The target is a Rap1a/Tai family immunity protein from Polynucleobacter.

Target sequence: MKYRLYILASSLYVMATAQAVAQEKIRVPSTQEVISTCKTPSSPESRSFCIGYVTAVYDSYMVSRKPKKVESLICMNQPASTRDEVIADLTKWSDKHPEYAMEPAAGNILRFFSERFPCKKSVKR

Starting nanobody (numbered sequentially, not by an antibody scheme): QVQLVESGGGLVQAGGSLRLSCAASGSIISDYVTGWYRQAPGKQRELVAAISSGGTIYYADSVKGRFTLSRDNAKNTVYLQMNSLKPEDTAVYYCNVGNSPDYWGQGTQVTVSS

Here is the predicted structure of the unmutated complex.
Amino acid sequence: MKYRLYILASSLYVMATAQAVAQEKIRVPSTQEVISTCKTPSSPESRSFCIGYVTAVYDSYMVSRKPKKVESLICMNQPASTRDEVIADLTKWSDKHPEYAMEPAAGNILRFFSERFPCKKSVKR
Amino acid sequence: QVQLVESGGGLVQAGGSLRLSCAASGSIISDYVTGWYRQAPGKQRELVAAISSGGTIYYADSVKGRFTLSRDNAKNTVYLQMNSLKPEDTAVYYCNVGNSPDYWGQGTQVTVSS
């Protein structure tokens, strides 16, 4: 009866690199990060993110005006524009403003909306 | 995932010129806004010049007419030609691809002596 020597050669520990899951911080996306998802025609997921983000920014702005009756700077024209037209206009506007690329996306989306859908000037008192 | 290597900084006398380079990998710079920022000691980082994917170029008022931004898509590289340098241009210069606001690299020092 002979003892088997287990050579740990089969336990050449494949150092499975511990792929530590990077801990992501909550951060505000830049204008270029959001706009790039609007320009990606081959990915329905990217398109849905773009539409959802832009819509959420606008809706949050409008909701924030109601409790204080603060005047809106955005006056949406219902019959003139489709969602796809507005997104296309946003990407064109962004391309004309490379200085905004690293700024928070939410602020620039609202800036775009206020320029694209301005409210009429108040009548003088 | 974007890797940026800034180079071309140094010490130069007022009125002199330098050319900064930013070579990128992991992202195609022509698909994004790319540009140069600078930070002087005790100051906030400021945008110097940027080029959009469509080729629109922005310059800060303090550098207009003295600095020229260009992009070489074949080399995936952005250049900043800095002419008529002033002591107030002294700063660390960083390039960035606008898709990665958290990646600033180490930067390149530009020092302009009187």

Nothing here is measured: every structure and every effect on binding is a computational prediction.

## Mutant 1

What does Ser52→Pro + Pro101→Thr + Asp102→Pro do to the starting nanobody, the initial template?

Result: It ranks far lower, with no reliable binding pose. In the template, CDR2 Ser52 hydrogen-bonds to the backbone of target Asp95, while CDR3 Pro101 rests on target Met102 and Asp102 grazes target Arg27. Proline lacks serine's hydroxyl and restricts loop shape, but no single substitution can be blamed.

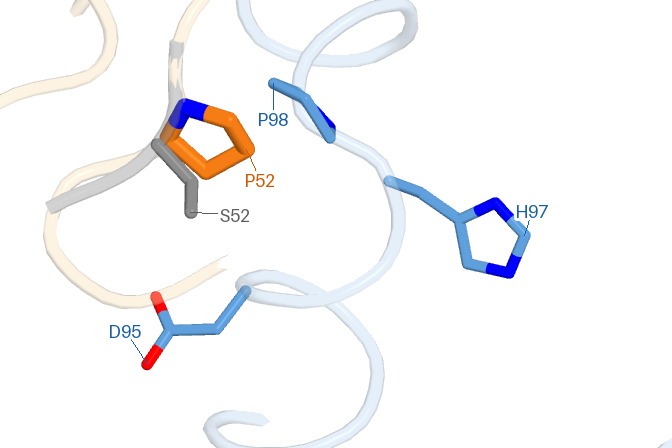
Ser52→Pro on the template's pose, with the old side chain gray, the new one orange and target Asp95, His97 and Pro98 blue. In every panel, a dashed line is a polar contact in that particular model; some don't hold up in repeat predictions, and the text doesn't count them.

## Mutant 2

How does Tyr32→Arg + Gly98→Tyr fare?

Result: It is a large predicted loss, leaving the nanobody's placement uncertain. CDR1 Tyr32 lies against target Gln32, and CDR3 Gly98 just reaches target Gln32 and Met102. The new charge may be unwelcome, or a ring may not fit where glycine sits.

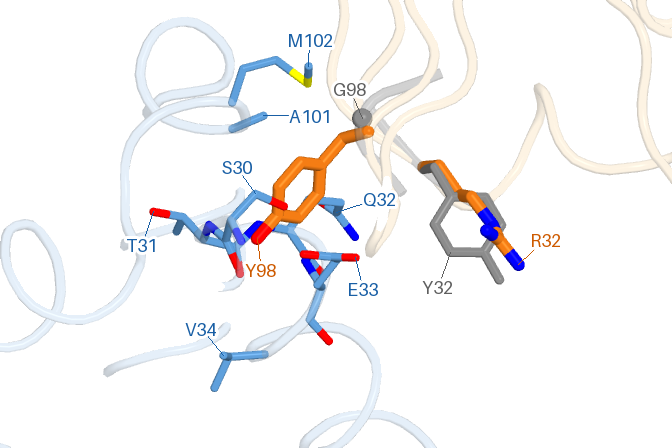
Tyr32→Arg + Gly98→Tyr overlaid on the template, near target Gln32, Glu33 and Met102.

## Mutant 3

What follows from Tyr58→Asp in CDR2?

Result: It is predicted to impair binding severely, and no dependable complex emerges. Tyr58 packs against target Glu99, so aspartate probably both removes a broad contact surface and brings two negative charges together.

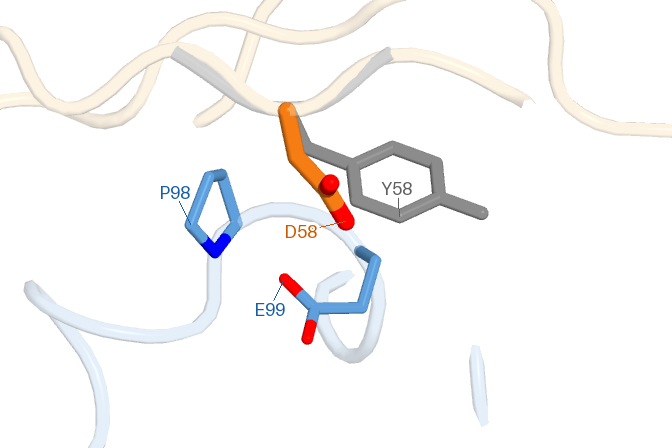
Tyr58→Asp on the template's pose, beside target Pro98 and Glu99.

## Mutant 4

What about Tyr58→Phe + Gly98→Leu + Pro101→Leu?

Result: The set is computed to be highly unfavorable, with no clear binding mode. Phenylalanine keeps the ring that meets target Glu99, losing only the hydroxyl. That loss may matter, or the two leucines may distort CDR3 near target Gln32 and Met102.

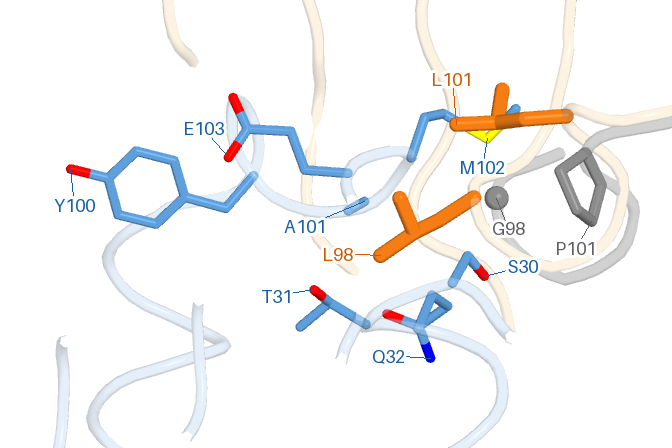
Gly98→Leu + Pro101→Leu overlaid on the template, near target Gln32, Ala101 and Met102.

## Mutant 5

How does Val33→Glu in CDR1 compare with the template?

Result: It ranks far lower and cannot be placed reliably. Val33 nestles among target Gln32, Pro98 and Ala101. This largely nonpolar patch probably suits a compact hydrophobic side chain better than a longer, charged one.

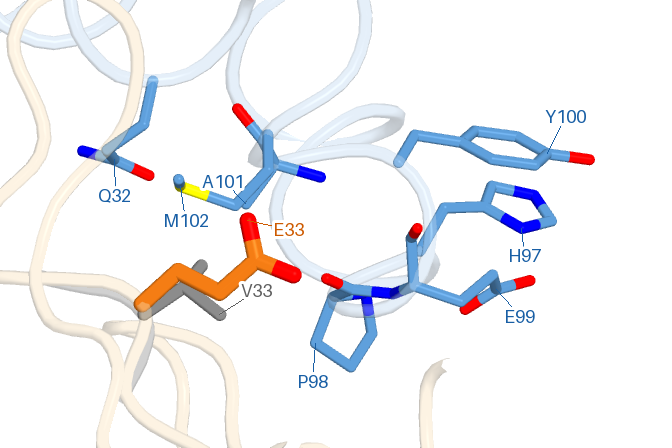
Val33→Glu on the template's pose, among target Gln32, Pro98 and Ala101.

## Mutant 6

What is the effect of Ser52→Glu?

Result: It is predicted to be strongly deleterious, with the pose left unresolved. Ser52 fits against target Asp95 and Pro98 and hydrogen-bonds to the former's backbone. Charged glutamate cannot donate such a bond, needs more room and may be repelled by the aspartate.

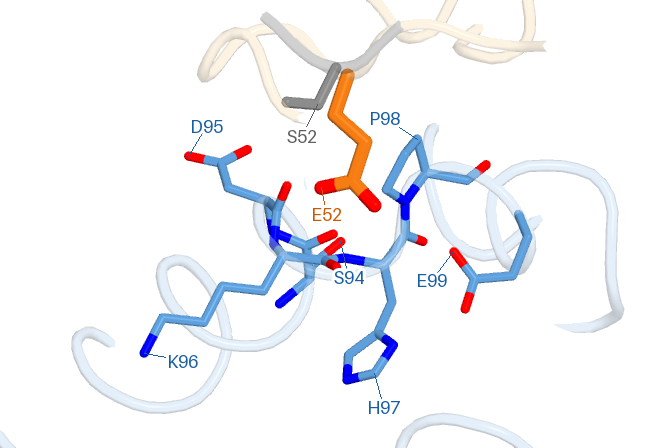
Ser52→Glu overlaid on the template, beside target Asp95, Lys96 and Pro98.

## Mutant 7

Where does Ile51→Phe in CDR2 rank?

Result: It ranks far lower, without a trustworthy pose. Ile51 only brushes target Pro98, so its contacts do not explain the drop. The larger ring might disturb the nanobody's own packing beneath CDR2.

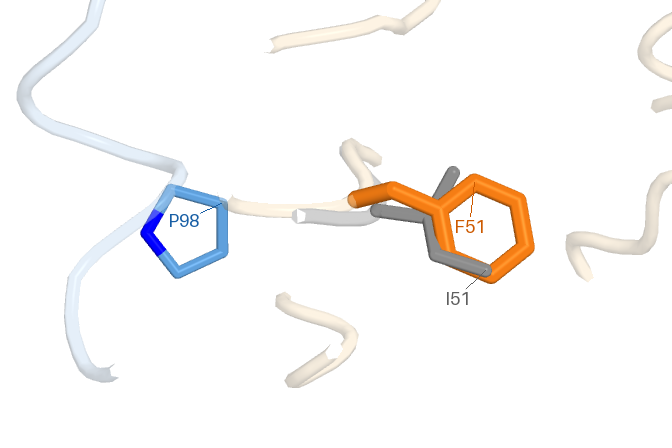
Ile51→Phe on the template's pose, with target Pro98.

## Mutant 8

What happens with Ala50→Pro + Ser52→Thr + Gly98→Ile?

Result: The predicted loss is large, and no convincing complex forms. Binder Ala50 and Ser52 both lie against target Pro98. Proline could deform that strand, threonine keeps a hydroxyl but adds bulk, and isoleucine could crowd CDR3; these effects cannot be separated.

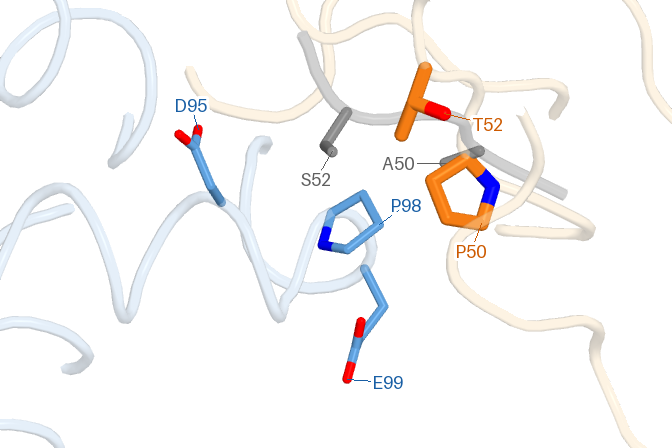
Ala50→Pro + Ser52→Thr overlaid on the template, near target Asp95, Pro98 and Glu99.

## Mutant 9

How does the design respond to Ile29→Val + Val33→Pro + Asn99→Tyr?

Result: The combination is computed to be very unfavorable, and its pose is uncertain. Ile29 has no lasting target contact, Val33 sits by target Pro98 and Ala101, and CDR3 Asn99 skims target Gln32, Glu33 and Ser36. A strained CDR1 or an overfilled CDR3 could be responsible.

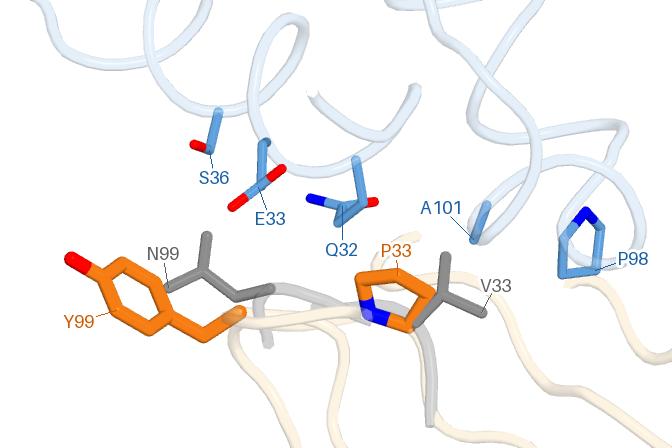
Val33→Pro + Asn99→Tyr on the template's pose, with target Gln32, Glu33, Ser36 and Pro98.

## Mutant 10

What does Val33→Met + Ile51→Val bring?

Result: It is predicted to impair binding greatly, with no well-defined pose. Both side chains stay hydrophobic, which suggests that shape matters: methionine may be too long beside target Gln32, Pro98 and Ala101, or valine may underfill position 51.

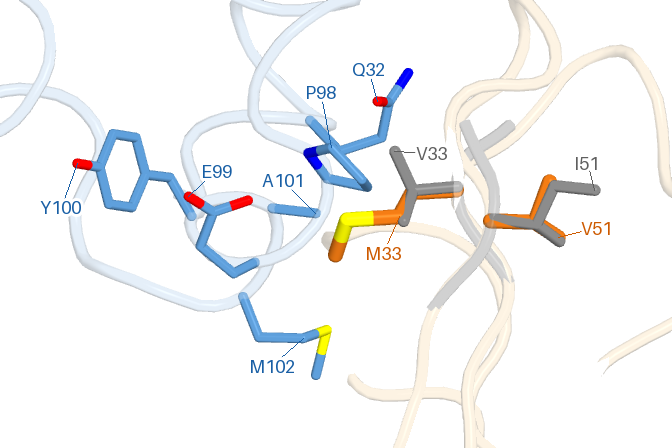
Val33→Met + Ile51→Val overlaid on the template, near target Gln32, Pro98 and Ala101.

## Mutant 11

How does Asn96→Met, at the base of CDR3, fare?

Result: It ranks higher and becomes the template. Both the old and new side chains lie against target Met102. A flexible, nonpolar methionine is plausibly a better neighbor for that hydrophobic residue than a polar amide.

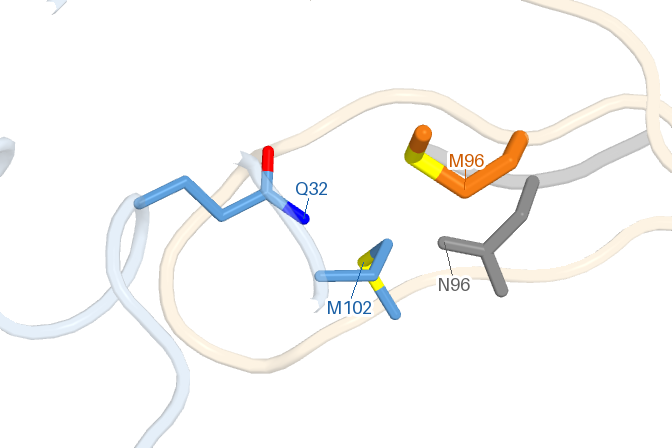
Asn96→Met with target Gln32 and Met102.

## Mutant 12

What follows from Asn99→Ser + Ser100→Asn + Asp102→Thr in CDR3?

Result: The set is predicted to be beneficial, and all three substitutions join Met96 in the template. Where Asn99 only grazes target Gln32, Ser99 hydrogen-bonds to it through its own backbone. Ser100 simply rests on target Glu33, whereas Asn100 also bonds to that residue's backbone, touches target Thr37 and uses its own backbone to bond to target Ser36.

Thr102 keeps the contacts Asp102 has in the Met96 template, a hydrogen bond to target Gln32 and packing against target Met102, and adds a bond to target Glu33. Nearby, binder Tyr32 gains contact with target Ser36, and Val33 with target Gln32. A richer polar network and less negative charge near the glutamate may explain the gain, which belongs to the set as a whole.

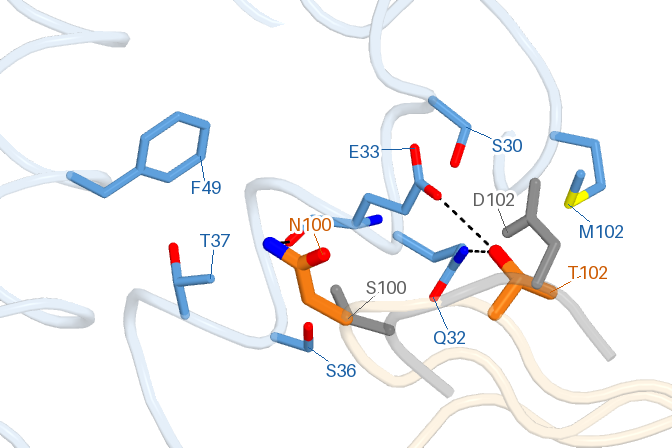
Ser100→Asn + Asp102→Thr with target Gln32, Glu33, Ser36, Thr37 and Met102.

## Mutant 13

What is the effect of Ile57→Phe in CDR2?

Result: It is predicted to be neutral and is not kept. Either side chain makes only glancing contact with target Pro98, so the ring probably has little to offer. Elsewhere, binder Asn100 trades its bond to the target Glu33 backbone and its packing against Thr37 for a hydrogen bond to that threonine.

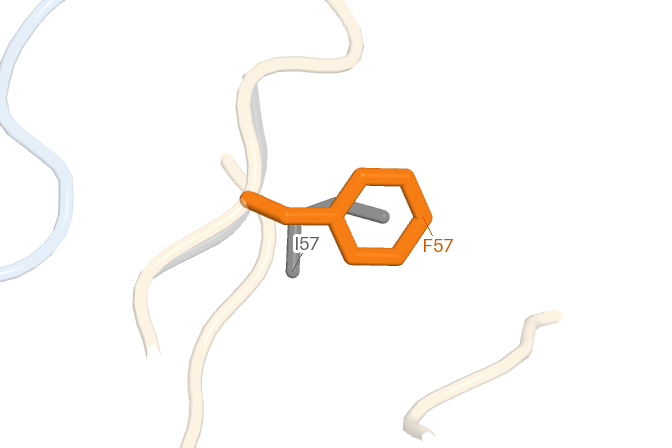
Ile57→Phe, with no target residue close enough to be drawn.

## Mutant 14

Where does Gly54→His + Ser99→Tyr + Asn100→Tyr rank?

Result: It ranks far below the template and has no reliable pose. Ser99 and Asn100 hydrogen-bond along the target helix at Gln32, Glu33 and Ser36, and two bulky rings may push the loop away. Histidine could also disturb the CDR2 turn beside target Asp95.

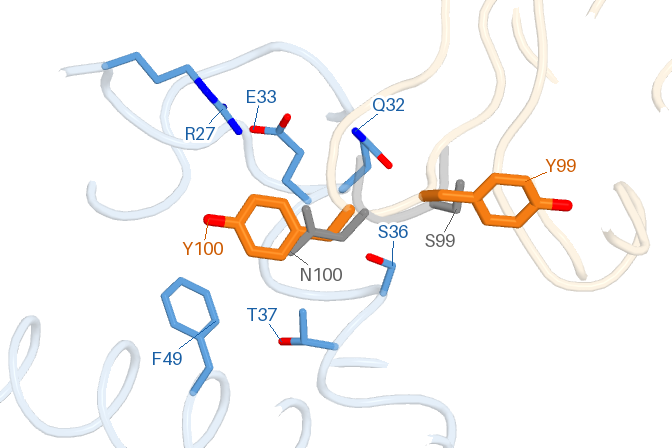
Ser99→Tyr + Asn100→Tyr with target Gln32, Glu33, Ser36 and Thr37.

## Mutant 15

What happens with Val97→Ser + Ser99→Gly in CDR3?

Result: The pair is a predicted gain and enters the template. Position 97 has no persistent target contact before or after, and Gly99 retains the backbone bond to target Gln32, which needs no side chain. Binder Asn100 actually loses its hydrogen bonds to target Glu33 and Ser36, so the contacts do not explain the improvement.

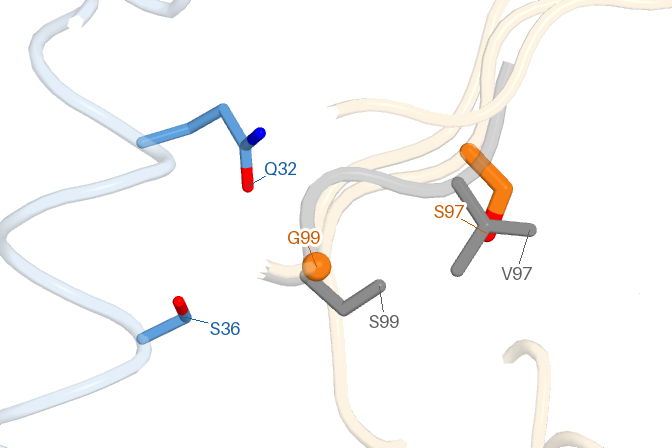
Val97→Ser + Ser99→Gly with target Gln32 and Ser36.

## Mutant 16

How does Tyr32→Glu + Thr102→Tyr compare with the template?

Result: It ranks about the same, and the template stands. Instead of resting on target Ser36 as tyrosine does, Glu32 hydrogen-bonds to it and forms a salt bridge with target Lys39. Tyr102 lies against target Glu33 and Met102 but lacks threonine's hydrogen bonds to target Gln32 and Glu33.

Binder Met96 regains contact with target Met102, and Asn100 its backbone bond to target Ser36, while Ser53 and Gly99 lose their backbone bonds to target Asp95 and Gln32, respectively. The gains and losses appear to cancel.

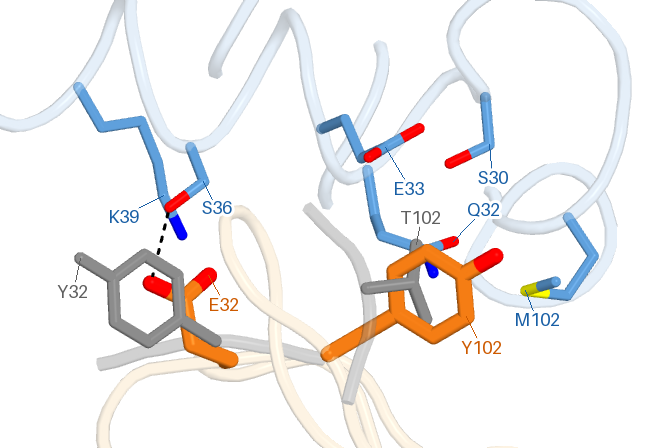
Tyr32→Glu + Thr102→Tyr with target Gln32, Glu33, Ser36, Lys39 and Met102.

## What the predictions favor

The best design is mutant 15, which ranks far higher than the start and has a confidently predicted interface. It carries Asn96→Met + Val97→Ser + Asn99→Gly + Ser100→Asn + Asp102→Thr.

Final sequence: QVQLVESGGGLVQAGGSLRLSCAASGSIISDYVTGWYRQAPGKQRELVAAISSGGTIYYADSVKGRFTLSRDNAKNTVYLQMNSLKPEDTAVYYCMSGGNPTYWGQGTQVTVSS

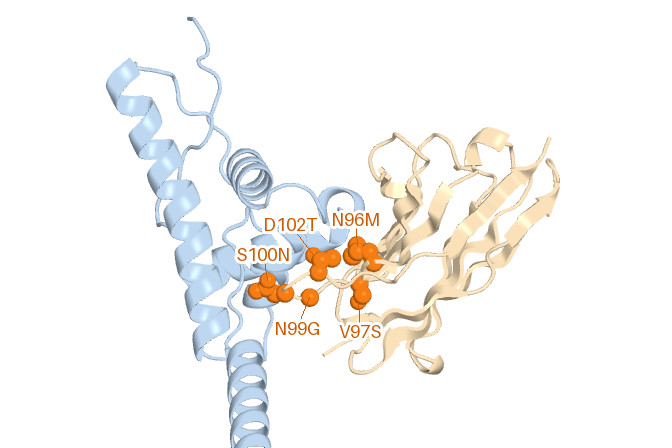
The whole final complex, with the target pale blue, the binder pale orange and side chains that differ from the start as orange spheres.

Against the target stretch from Asp95 to Ala101, the predictions favor the original close fit. Compact binder Val33, Ala50 and Thr56 surround target Pro98, the small Ser52, Ser53 and Gly54 hydrogen-bond to target Asp95, and Leu47 and aromatic Tyr58 cover target Glu99.

Target Met102 appears to prefer nonpolar surfaces, such as the rings of framework Tyr37 and Trp104. Methionine at binder position 96 is favored on its own, although it makes no steady target contact in the final model.

Along the target helix from Gln32 to Thr37, the predictions favor small or polar, uncharged CDR3 residues: Gly99 for a backbone hydrogen bond, Asn100 for packing and Thr102 for bonds to target Gln32 and Glu33. CDR1 Tyr32 adds contact with target Ser36.

The predictions argue most clearly against acidic side chains at binder positions 33, 52 and 58, and against phenylalanine at 51. Bulky residues at 98 to 100 and new prolines at the interface also look unfavorable, though that evidence comes only from combined substitutions.